# Fitting a helical minibinder to a PAS domain

A surface that mixes hydrocarbon side chains with charged and polar groups poses a chemical problem: a binder must cover the oily parts without stripping water from polar groups that then find no partner. Here that surface belonged to a PAS domain-containing protein from Pseudovibrio, and the binder was a helical miniprotein of 70 residues.

Target sequence: MREYTERRPATPLNLEKLSTTGAQLLHIWDTSNGRLSHRFIEYARKLLLMAPPACPADSPEILMIGHDSFAKHAFGEDWALQPTKARSAMPPTYRRLVASSYWKAFQSNRPVFEVIGANLRCQNDYREYCRLILPVQSRAGIYQLVVFTKETYN

Starting binder: SLVEKSQEFLKSNDVNEKKVKEFVKEIASSEEELKKLEKIALKELKKGKSKKKVVDVLEPFIFKRLIDLS

Predicted complex (target, then binder):
């Protein structure tokens, strides 16, 4: 199966087609003016919270993995136990494939929405999913990423 | 960090009421929240003694605490 990423406009309509949750998260981001808002807490089970990327090739450190997130399912680790292990379980090729989108979101300070087809753990674990990356800033001025993923089915 | 303390809590082989109460103290932001979280967490512990289930019900509050500290 061919690995790919495909960016799409991060709009309510495009997100609603794939996930009502994604559209709601985009709305929270927009109405919170890109701040890390307590309004995200309702969705915590489905989210990752990440450090900002240090460079364009960086797949940033994962600060929290929601227990219902696709990332928990895909990478075989309980998020609460080992966020660092979840990151290191990703193949280097996968991390390179997806790294530019973290950087794009961070540098542009705008949401990035994309569809991804990739082998997540090994050659025979091909998955298709969508990803919404929301660049946020905490009250202390610290940049972070709120990441939502959802497996897509045809 | 709270991430590290969550990891350490879940790595221990056993979970008991004392450990759950100690963990909840790390994530609660007030005495009222501490009492609420203790009740919720101990209820889940009694159901199945699963650390994973305890963390699952506490996850929104862990996330809130991370936001507050950042």
């Amino acid at each position: 199966m061919r690995e790919y990423t495909e960016r799409r406009p991060a709009t309510p309509l495009n997100l609603e087609k794939l996930s009502t949750t994604g559209a709601q998260l985009l709305h929270i981001w927009d109405t919170s003016n890109g701040r890390l808002s307590h309004r995200f807490i309702e969705y915590a089970r489905k989210l990752l919270l990440m450090a900002p990327p240090a460079c364009p090739a960086d797949s940033p450190e994962i600060l929290m993995i929601g227990h219902d997130s696709f990332a928990k399912h895909a990478f075989g680790e309980d998020w609460a136990l080992q966020p660092t292990k979840a990151r290191s379980a990703m193949p280097p090729t996968y991390r390179r494939l997806v790294a530019s989108s973290y950087w794009k979101a961070f540098q542009s300070n705008r949401p990035v929405f994309e569809v991804i087809g990739a082998n997540l753990r090994c050659q025979n674990d091909y998955r298709e999913y969508c990803r919404l990356i929301l660049p946020v800033q905490s009250r202390a001025g610290i940049y972070q990423l709120v990441v939502f993923t959802k497996e897509t089915y045809n | 960090s709270l991430v590290e303390k969550s990891q350490e809590f879940l790595k221990s082989n056993d979970v008991n009421e004392k450990k759950v109460k100690e963990f909840v103290k790390e994530i609660a932001s007030s005495e009222e929240e501490l009492k609420k979280l203790e009740k919720i967490a101990l209820k889940e512990l009694k159901k199945g003694k699963s650390k994973k289930k305890v963390v699952d019900v506490l996850e929104p509050f862990i996330f809130k605490r991370l936001i507050d500290l950042s």

All structures and outcomes below were computed predictions, and none was tested by experiment. Each trial mutated the best binder so far, called the parent, and was compared with it.

## Helix 4 and the C-terminus

Trial 1 made E59N in helix 4. The starting binder had no reliable placement on the target, so E59 had no assignable contacts. For this binder, E59N was predicted to help binding, and it was carried forward. N59 rested against target R45 and hydrogen-bonded to the backbone of target H67. The shorter side chain probably put its polar end at a better distance from that backbone.

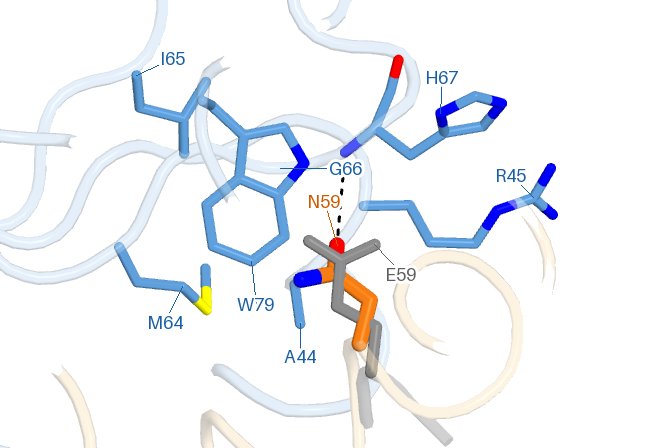
E59N near target R45 and H67, with the old side chain gray, the new one orange and target residues blue. Only one of the repeated predictions is pictured each time, with dashes for its possible hydrogen bonds; the text follows the consensus of the predictions, so the two can differ.

Trial 2 made F63L, where the phenylalanine lay on a hydrophobic patch of target F40, I41, A44, L47, L49 and M64. As far as predicted binding went, the mutation was about neutral, and the parent stayed. Leucine lost target L47 and L49 but kept the rest, while binder I62 gained target M64. An aromatic ring was apparently dispensable.

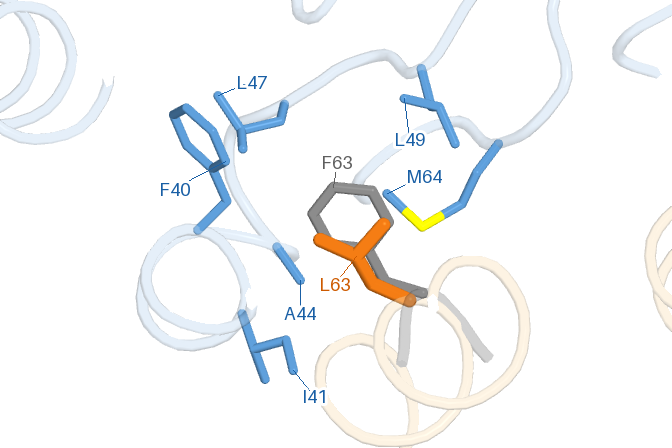
F63L beside target F40, I41, A44, L47, L49 and M64.

Trial 3 made K52R at a lysine that formed a salt bridge with target E77. Had the binder taken it on, the expected result would have been little change in binding, so the parent stood. Arginine kept the bridge but came near target K72, whose like charge may have offset any benefit.

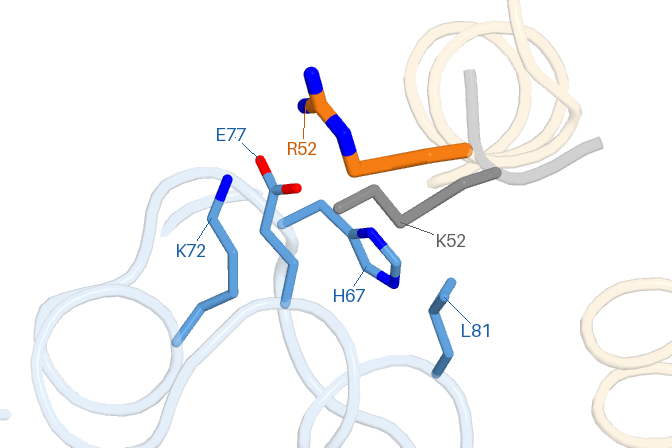
K52R near target K72 and E77.

Trial 4 made S70E at the terminal residue, whose backbone hydrogen-bonded to target S138. Predicted affinity went sharply down, and the mutation was rejected. The binder could no longer be placed reliably. Extra negative charge may have been unwelcome there, but a backbone contact alone did not explain the loss.

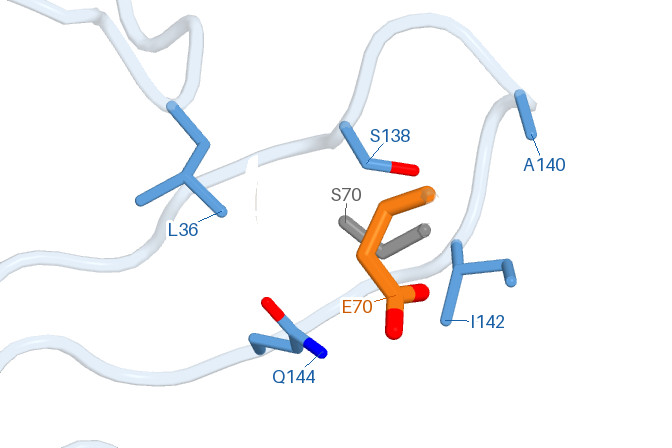
S70E near target S138, A140 and I142.

## Helices 1 and 4 together

Trial 5 made L10R+K11G+F63P+D68N. Binder L10 had touched target L81, K11 target Q82, and F63 the hydrophobic patch, while binder D68 hydrogen-bonded to target H38. Introducing the set was predicted to lower binding greatly, and it was discarded. No dependable pose remained. Proline and glycine both tend to destabilize helices, a plausible cause, although no mutation could be blamed individually.

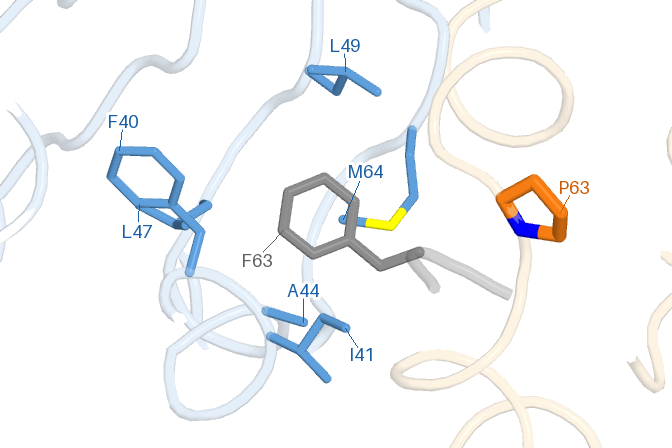
F63P, with the variant laid onto the parent's pose, near target F40, I41 and M64.

Trial 6 made Q7M in helix 1, where glutamine lay against target L81, Q82 and P83. The computed outcome for engagement of the target was essentially no change, and Q7 remained. Methionine kept target L81 and P83, suggesting that a nonpolar chain of similar length served about equally well.

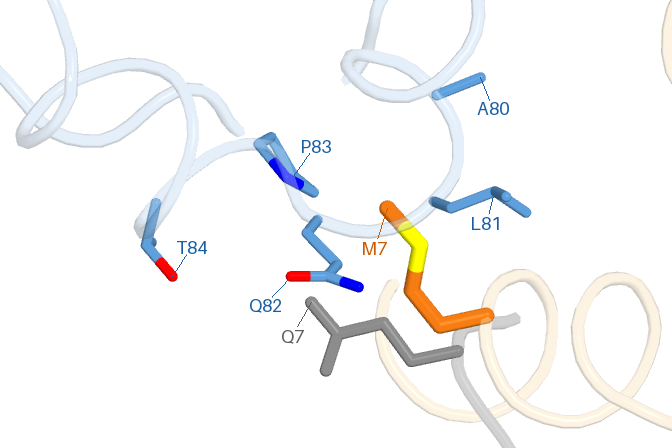
Q7M beside target L81, Q82 and P83.

Trial 7 made V3L+V55A+L66V. Binder V3 had touched target L63 and P83, V55 had no consistent partner, and L66 covered target L49 and M64. For this binder, the combination was predicted to hinder binding, and it was dropped. L3 kept only target L63, A55 stayed out of contact, and V66 merely grazed its partners, though binder I62 gained target M64. Shorter reach at position 66 was one likely contributor.

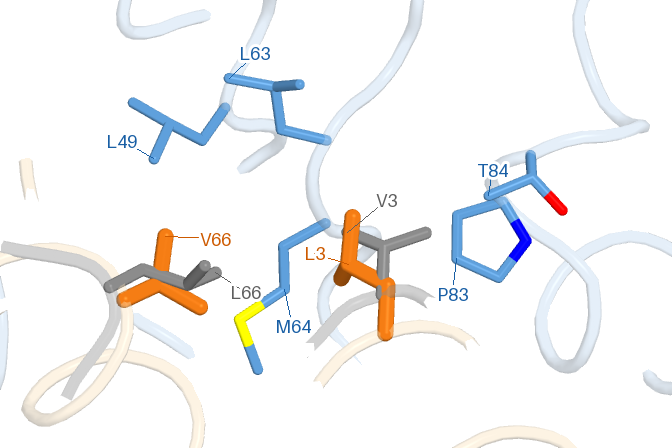
V3L and L66V with target L49, L63, M64 and P83.

## The surface around target H67 and L81

Trial 8 made N59D, at the asparagine that touched target R45 and bonded to the H67 backbone. As far as modelled binding went, this was beneficial, and the variant became the parent. D59 kept those contacts, added a hydrogen bond to the target H67 side chain, and nestled against target M64, G66 and H67. Aspartate has nearly the reach of asparagine, and its charge probably suited the neighboring histidine and arginine.

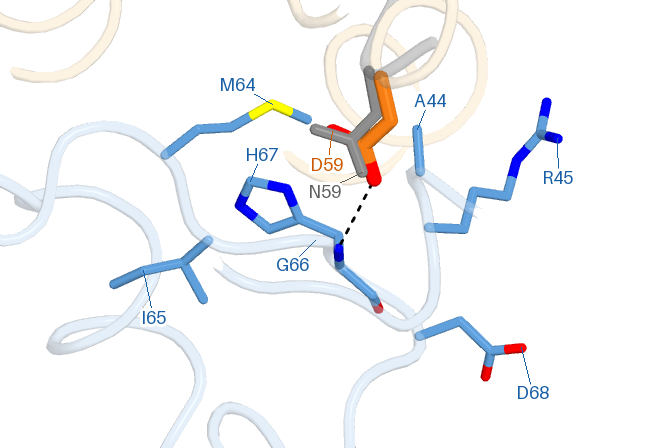
N59D among target R45, M64, G66 and H67.

Trial 9 made L10K+K11Q+G48S+K52L. In this parent, L10 touched target L81 and K52 touched target E77, while K11 and G48 had no lasting contacts. With these mutations taken on, the predicted result was an improvement in binding, and all were kept.

K10 lay against target H67 and L81, Q11 hydrogen-bonded to target Q82, and L52 spanned target E77 and L81, while S48 remained uninvolved. Binder Q7 gained a hydrogen bond to the target T84 backbone and D56 a salt bridge with target R45, although D59 lost its packing against target H67. Better coverage around target L81 and Q82 may have helped, but the credit belonged to the set.

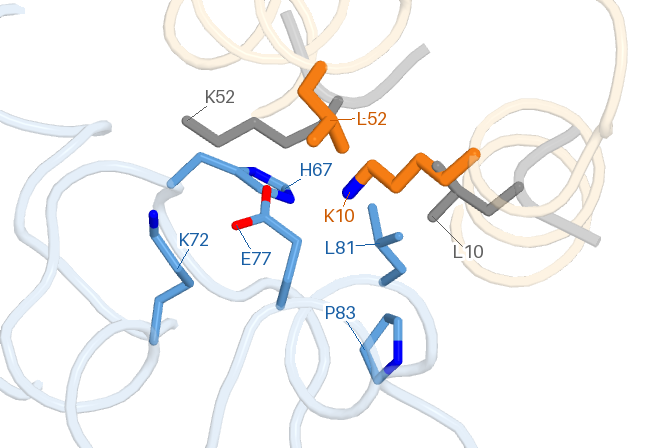
K52L and L10K near target H67, E77 and L81.

## The hydrophobic patch and its borders

Trial 10 made F63D, where the ring covered target F40, I41, A44, L49 and M64. Computed affinity fell steeply, and the parent stood. The variant had no trustworthy pose, probably because burying a carboxylate among nonpolar groups removes its water without supplying new partners.

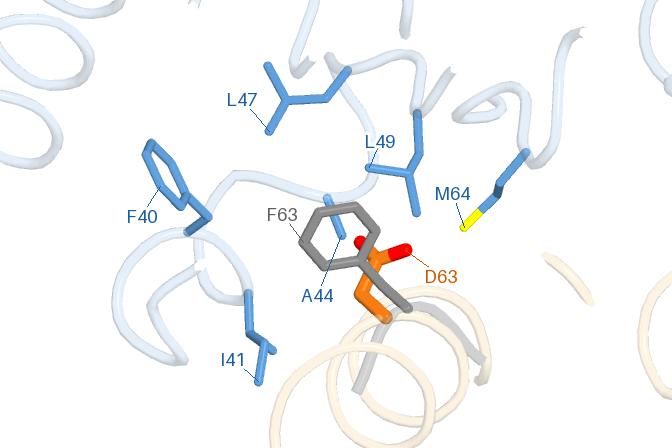
F63D, with the variant laid onto the parent's pose, beside target F40, I41, A44 and M64.

Trial 11 made V3S+Q7V+I67W. Binder V3 had touched target L63, Q7 lay along target Q82 to T84 and hydrogen-bonded to T84, and I67 fitted against target L36, H38 and I41. Introducing these mutations was predicted to lower binding severely, and none was kept. The binder's placement became uncertain. Tryptophan may have been too bulky, but lost contacts on helix 1 could also have been responsible.

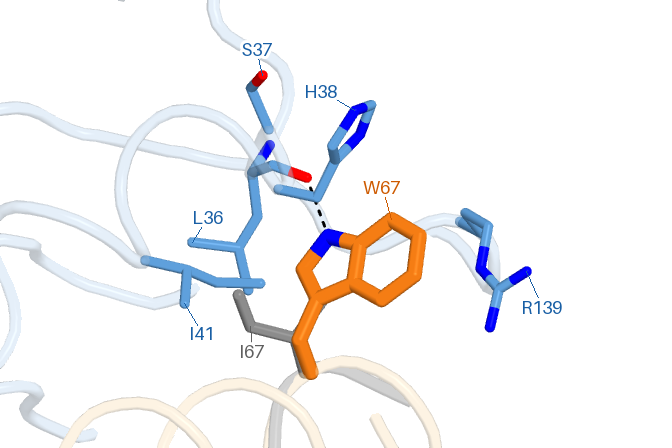
I67W near target L36, H38 and I41.

Trial 12 made D59K, at the aspartate that touched target R45 and M64 and hydrogen-bonded to target H67. The predicted outcome for engagement was a large loss, so D59 stayed. No reliable complex emerged. Lysine probably overshot the hydrogen-bonding site and repelled target R45, consistent with the short asparagine and aspartate both outperforming the longer glutamate.

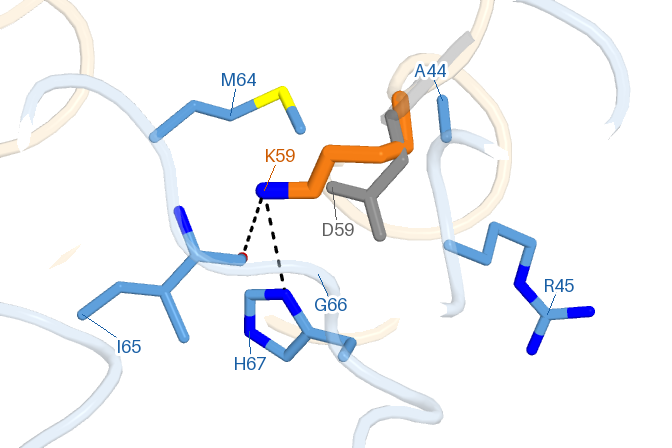
D59K beside target R45, M64 and H67.

## The start of helix 4

Trial 13 made L52F, where leucine rested on target E77 and L81. For this binder, the mutation was predicted to be roughly binding-neutral, and leucine was retained. Phenylalanine touched the same residues, so its extra bulk apparently added nothing useful.

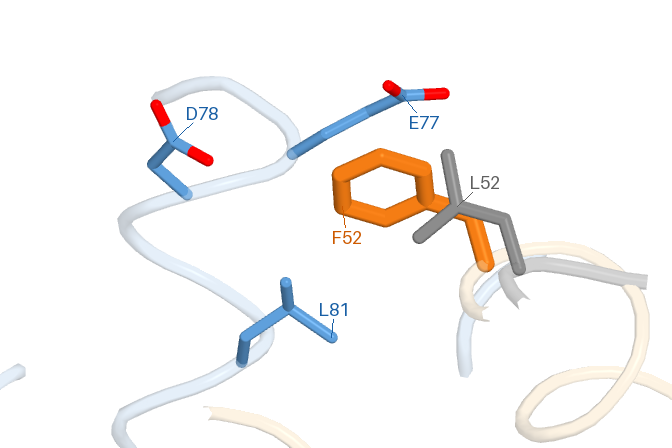
L52F beside target E77 and L81.

Trial 14 made D56G at the aspartate paired with target R45. As far as predicted binding went, it was beneficial, and it entered the parent. A backbone hydrogen bond from G56 to target R45 replaced the salt bridge, and D59 regained packing against target G66 and H67. Binder Q7 lost contact with target Q82 and its bond to the T84 backbone, and Q11 lost its hydrogen bond to target Q82. Removing the side chain may have let helix 4 settle closer, outweighing those losses.

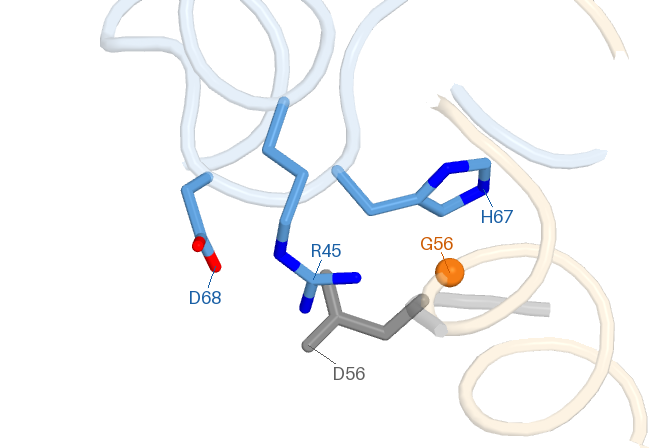
D56G near target R45 and H67.

## Helix 1 and the middle of helix 4

Trial 15 made S6M+Q7R+F63L. Binder S6 had no regular partner, Q7 hydrogen-bonded to target T84, and F63 covered the hydrophobic patch. Once the binder took on this set, the computed result was improved binding, and it became the parent.

M6 only brushed target L63, R7 formed a salt bridge with target E61, and binder L63 sat on target F40, I41, A44 and M64. Binder L52 also reached target A80, the V57 backbone bonded to target R45, and D59 exchanged target M64 for A44. The new charge pair was a plausible contributor, since F63L alone had been about neutral in an earlier parent, but Q7R was never tested alone.

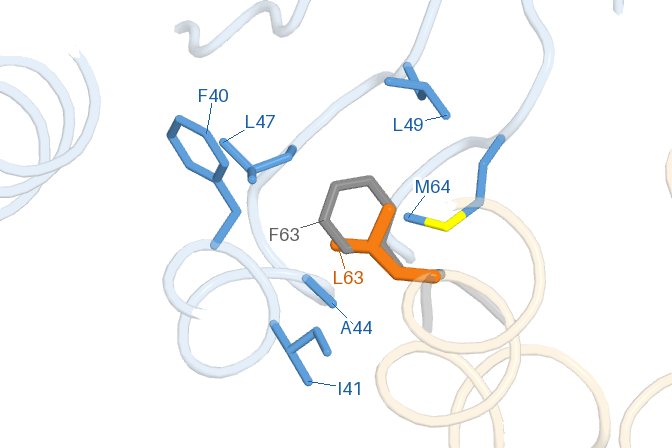
F63L against target F40, I41, A44 and M64.

Trial 16 made M6L+K10I+I62L+L63F. Binder M6 had grazed target L63, K10 touched target L81 and bonded to the A80 backbone, I62 touched target M64, and binder L63 occupied the patch. Predicted affinity dropped heavily, and the set was rejected.

The binder shifted, and L6 and I10 made no stable contact. L62 kept target M64, while F63 met target L36, F40, I41 and A44. Binder Q11 and L52 lost their packing on the target stretch from A80 to Q82. Because earlier parents had tolerated F63, and also a nonpolar residue at position 10, the cause may have depended on the combination.

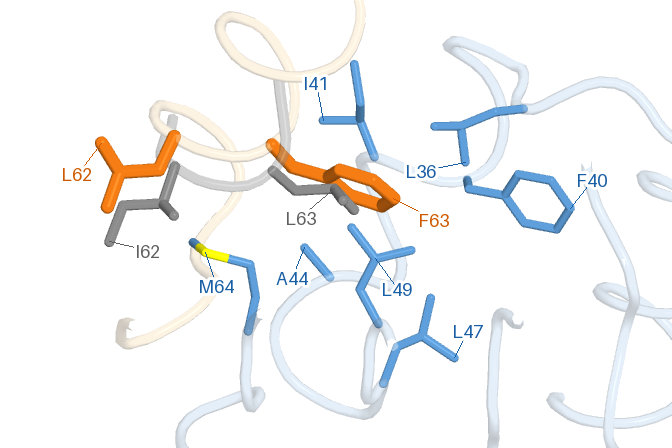
L63F and I62L near target L36, F40, I41, A44 and M64.

## The periphery of the interface

Trial 17 made S12A at a loop serine with no persistent target contact. Introducing it was predicted to leave binding about intact, and the parent stayed. Alanine likewise found no partner, which probably explained the indifference.

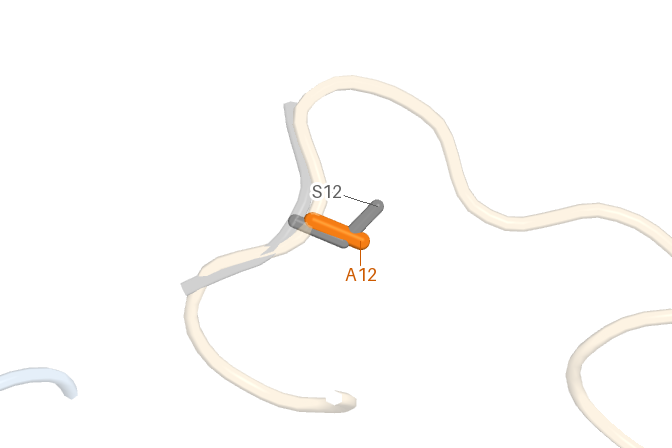
S12A, with no target residue close enough to be drawn.

Trial 18 made S12A+S30D+K47E, in the loops and helix 3, where none of the old residues consistently touched the target. The modelled outcome for engagement was a large loss, and the set was discarded. The new residues also stayed out of contact, yet the binder moved and L52 lost target L81. The contacts did not explain so large an effect. With S12A about neutral alone, the shift toward negative charge was a possible cause.

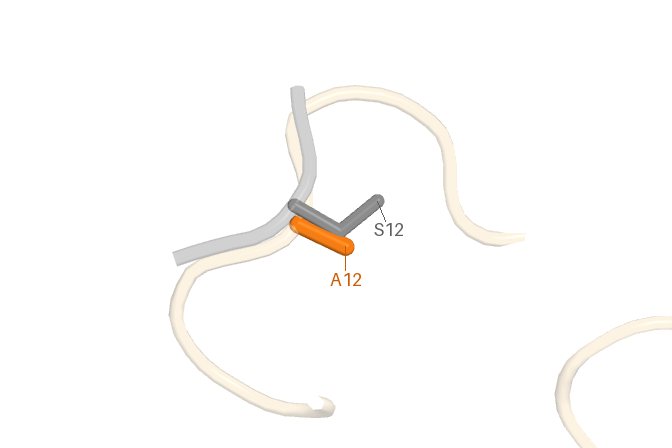
S12A, with the old binder laid onto the new pose and no target residue close enough to be drawn.

## The whole interface

The best design came from trial 15. It had a confidently modelled interface and far better predicted binding than the start, from which it differed by S6M+Q7R+L10K+K11Q+G48S+K52L+D56G+E59D+F63L.

Final binder: SLVEKMREFKQSNDVNEKKVKEFVKEIASSEEELKKLEKIALKELKKSKSKLKVVGVLDPFILKRLIDLS

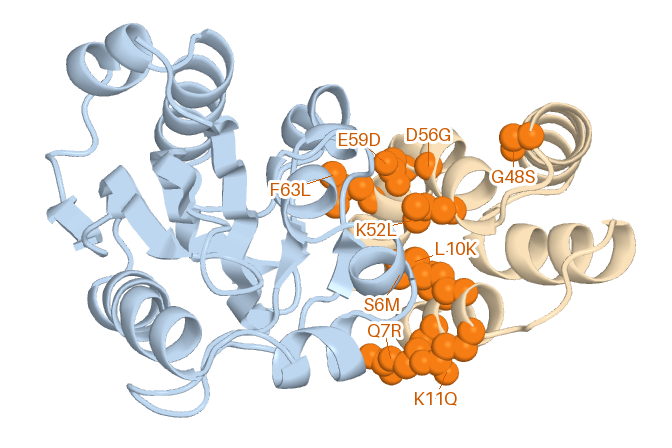
The final complex, with the target pale blue, the binder pale orange and side chains that differ from the start as orange spheres.

The predictions favored an interface carried mainly by helix 4. Binder position 59 called for a short hydrogen-bonding side chain, preferably aspartate, beside target R45 and H67, and glycine was preferred to aspartate at nearby 56. Leucine or phenylalanine suited both position 63, on the hydrophobic patch, and position 52, against target L81. Binder I62, L66 and I67 extended the nonpolar cover, and binder D68 bonded to target H38, though none was varied alone.

On helix 1, the favored combinations placed long polar side chains at the edge: R7 toward target E61, K10 toward target A80 and L81, and Q11 toward target Q82. The predictions disfavored lysine at binder position 59, aspartate at 63 and glutamate at 70. With less certainty, because these came in groups, they also argued against proline within helix 4, a smaller residue at 66, a bulky one at 67, and added negative charge away from the interface.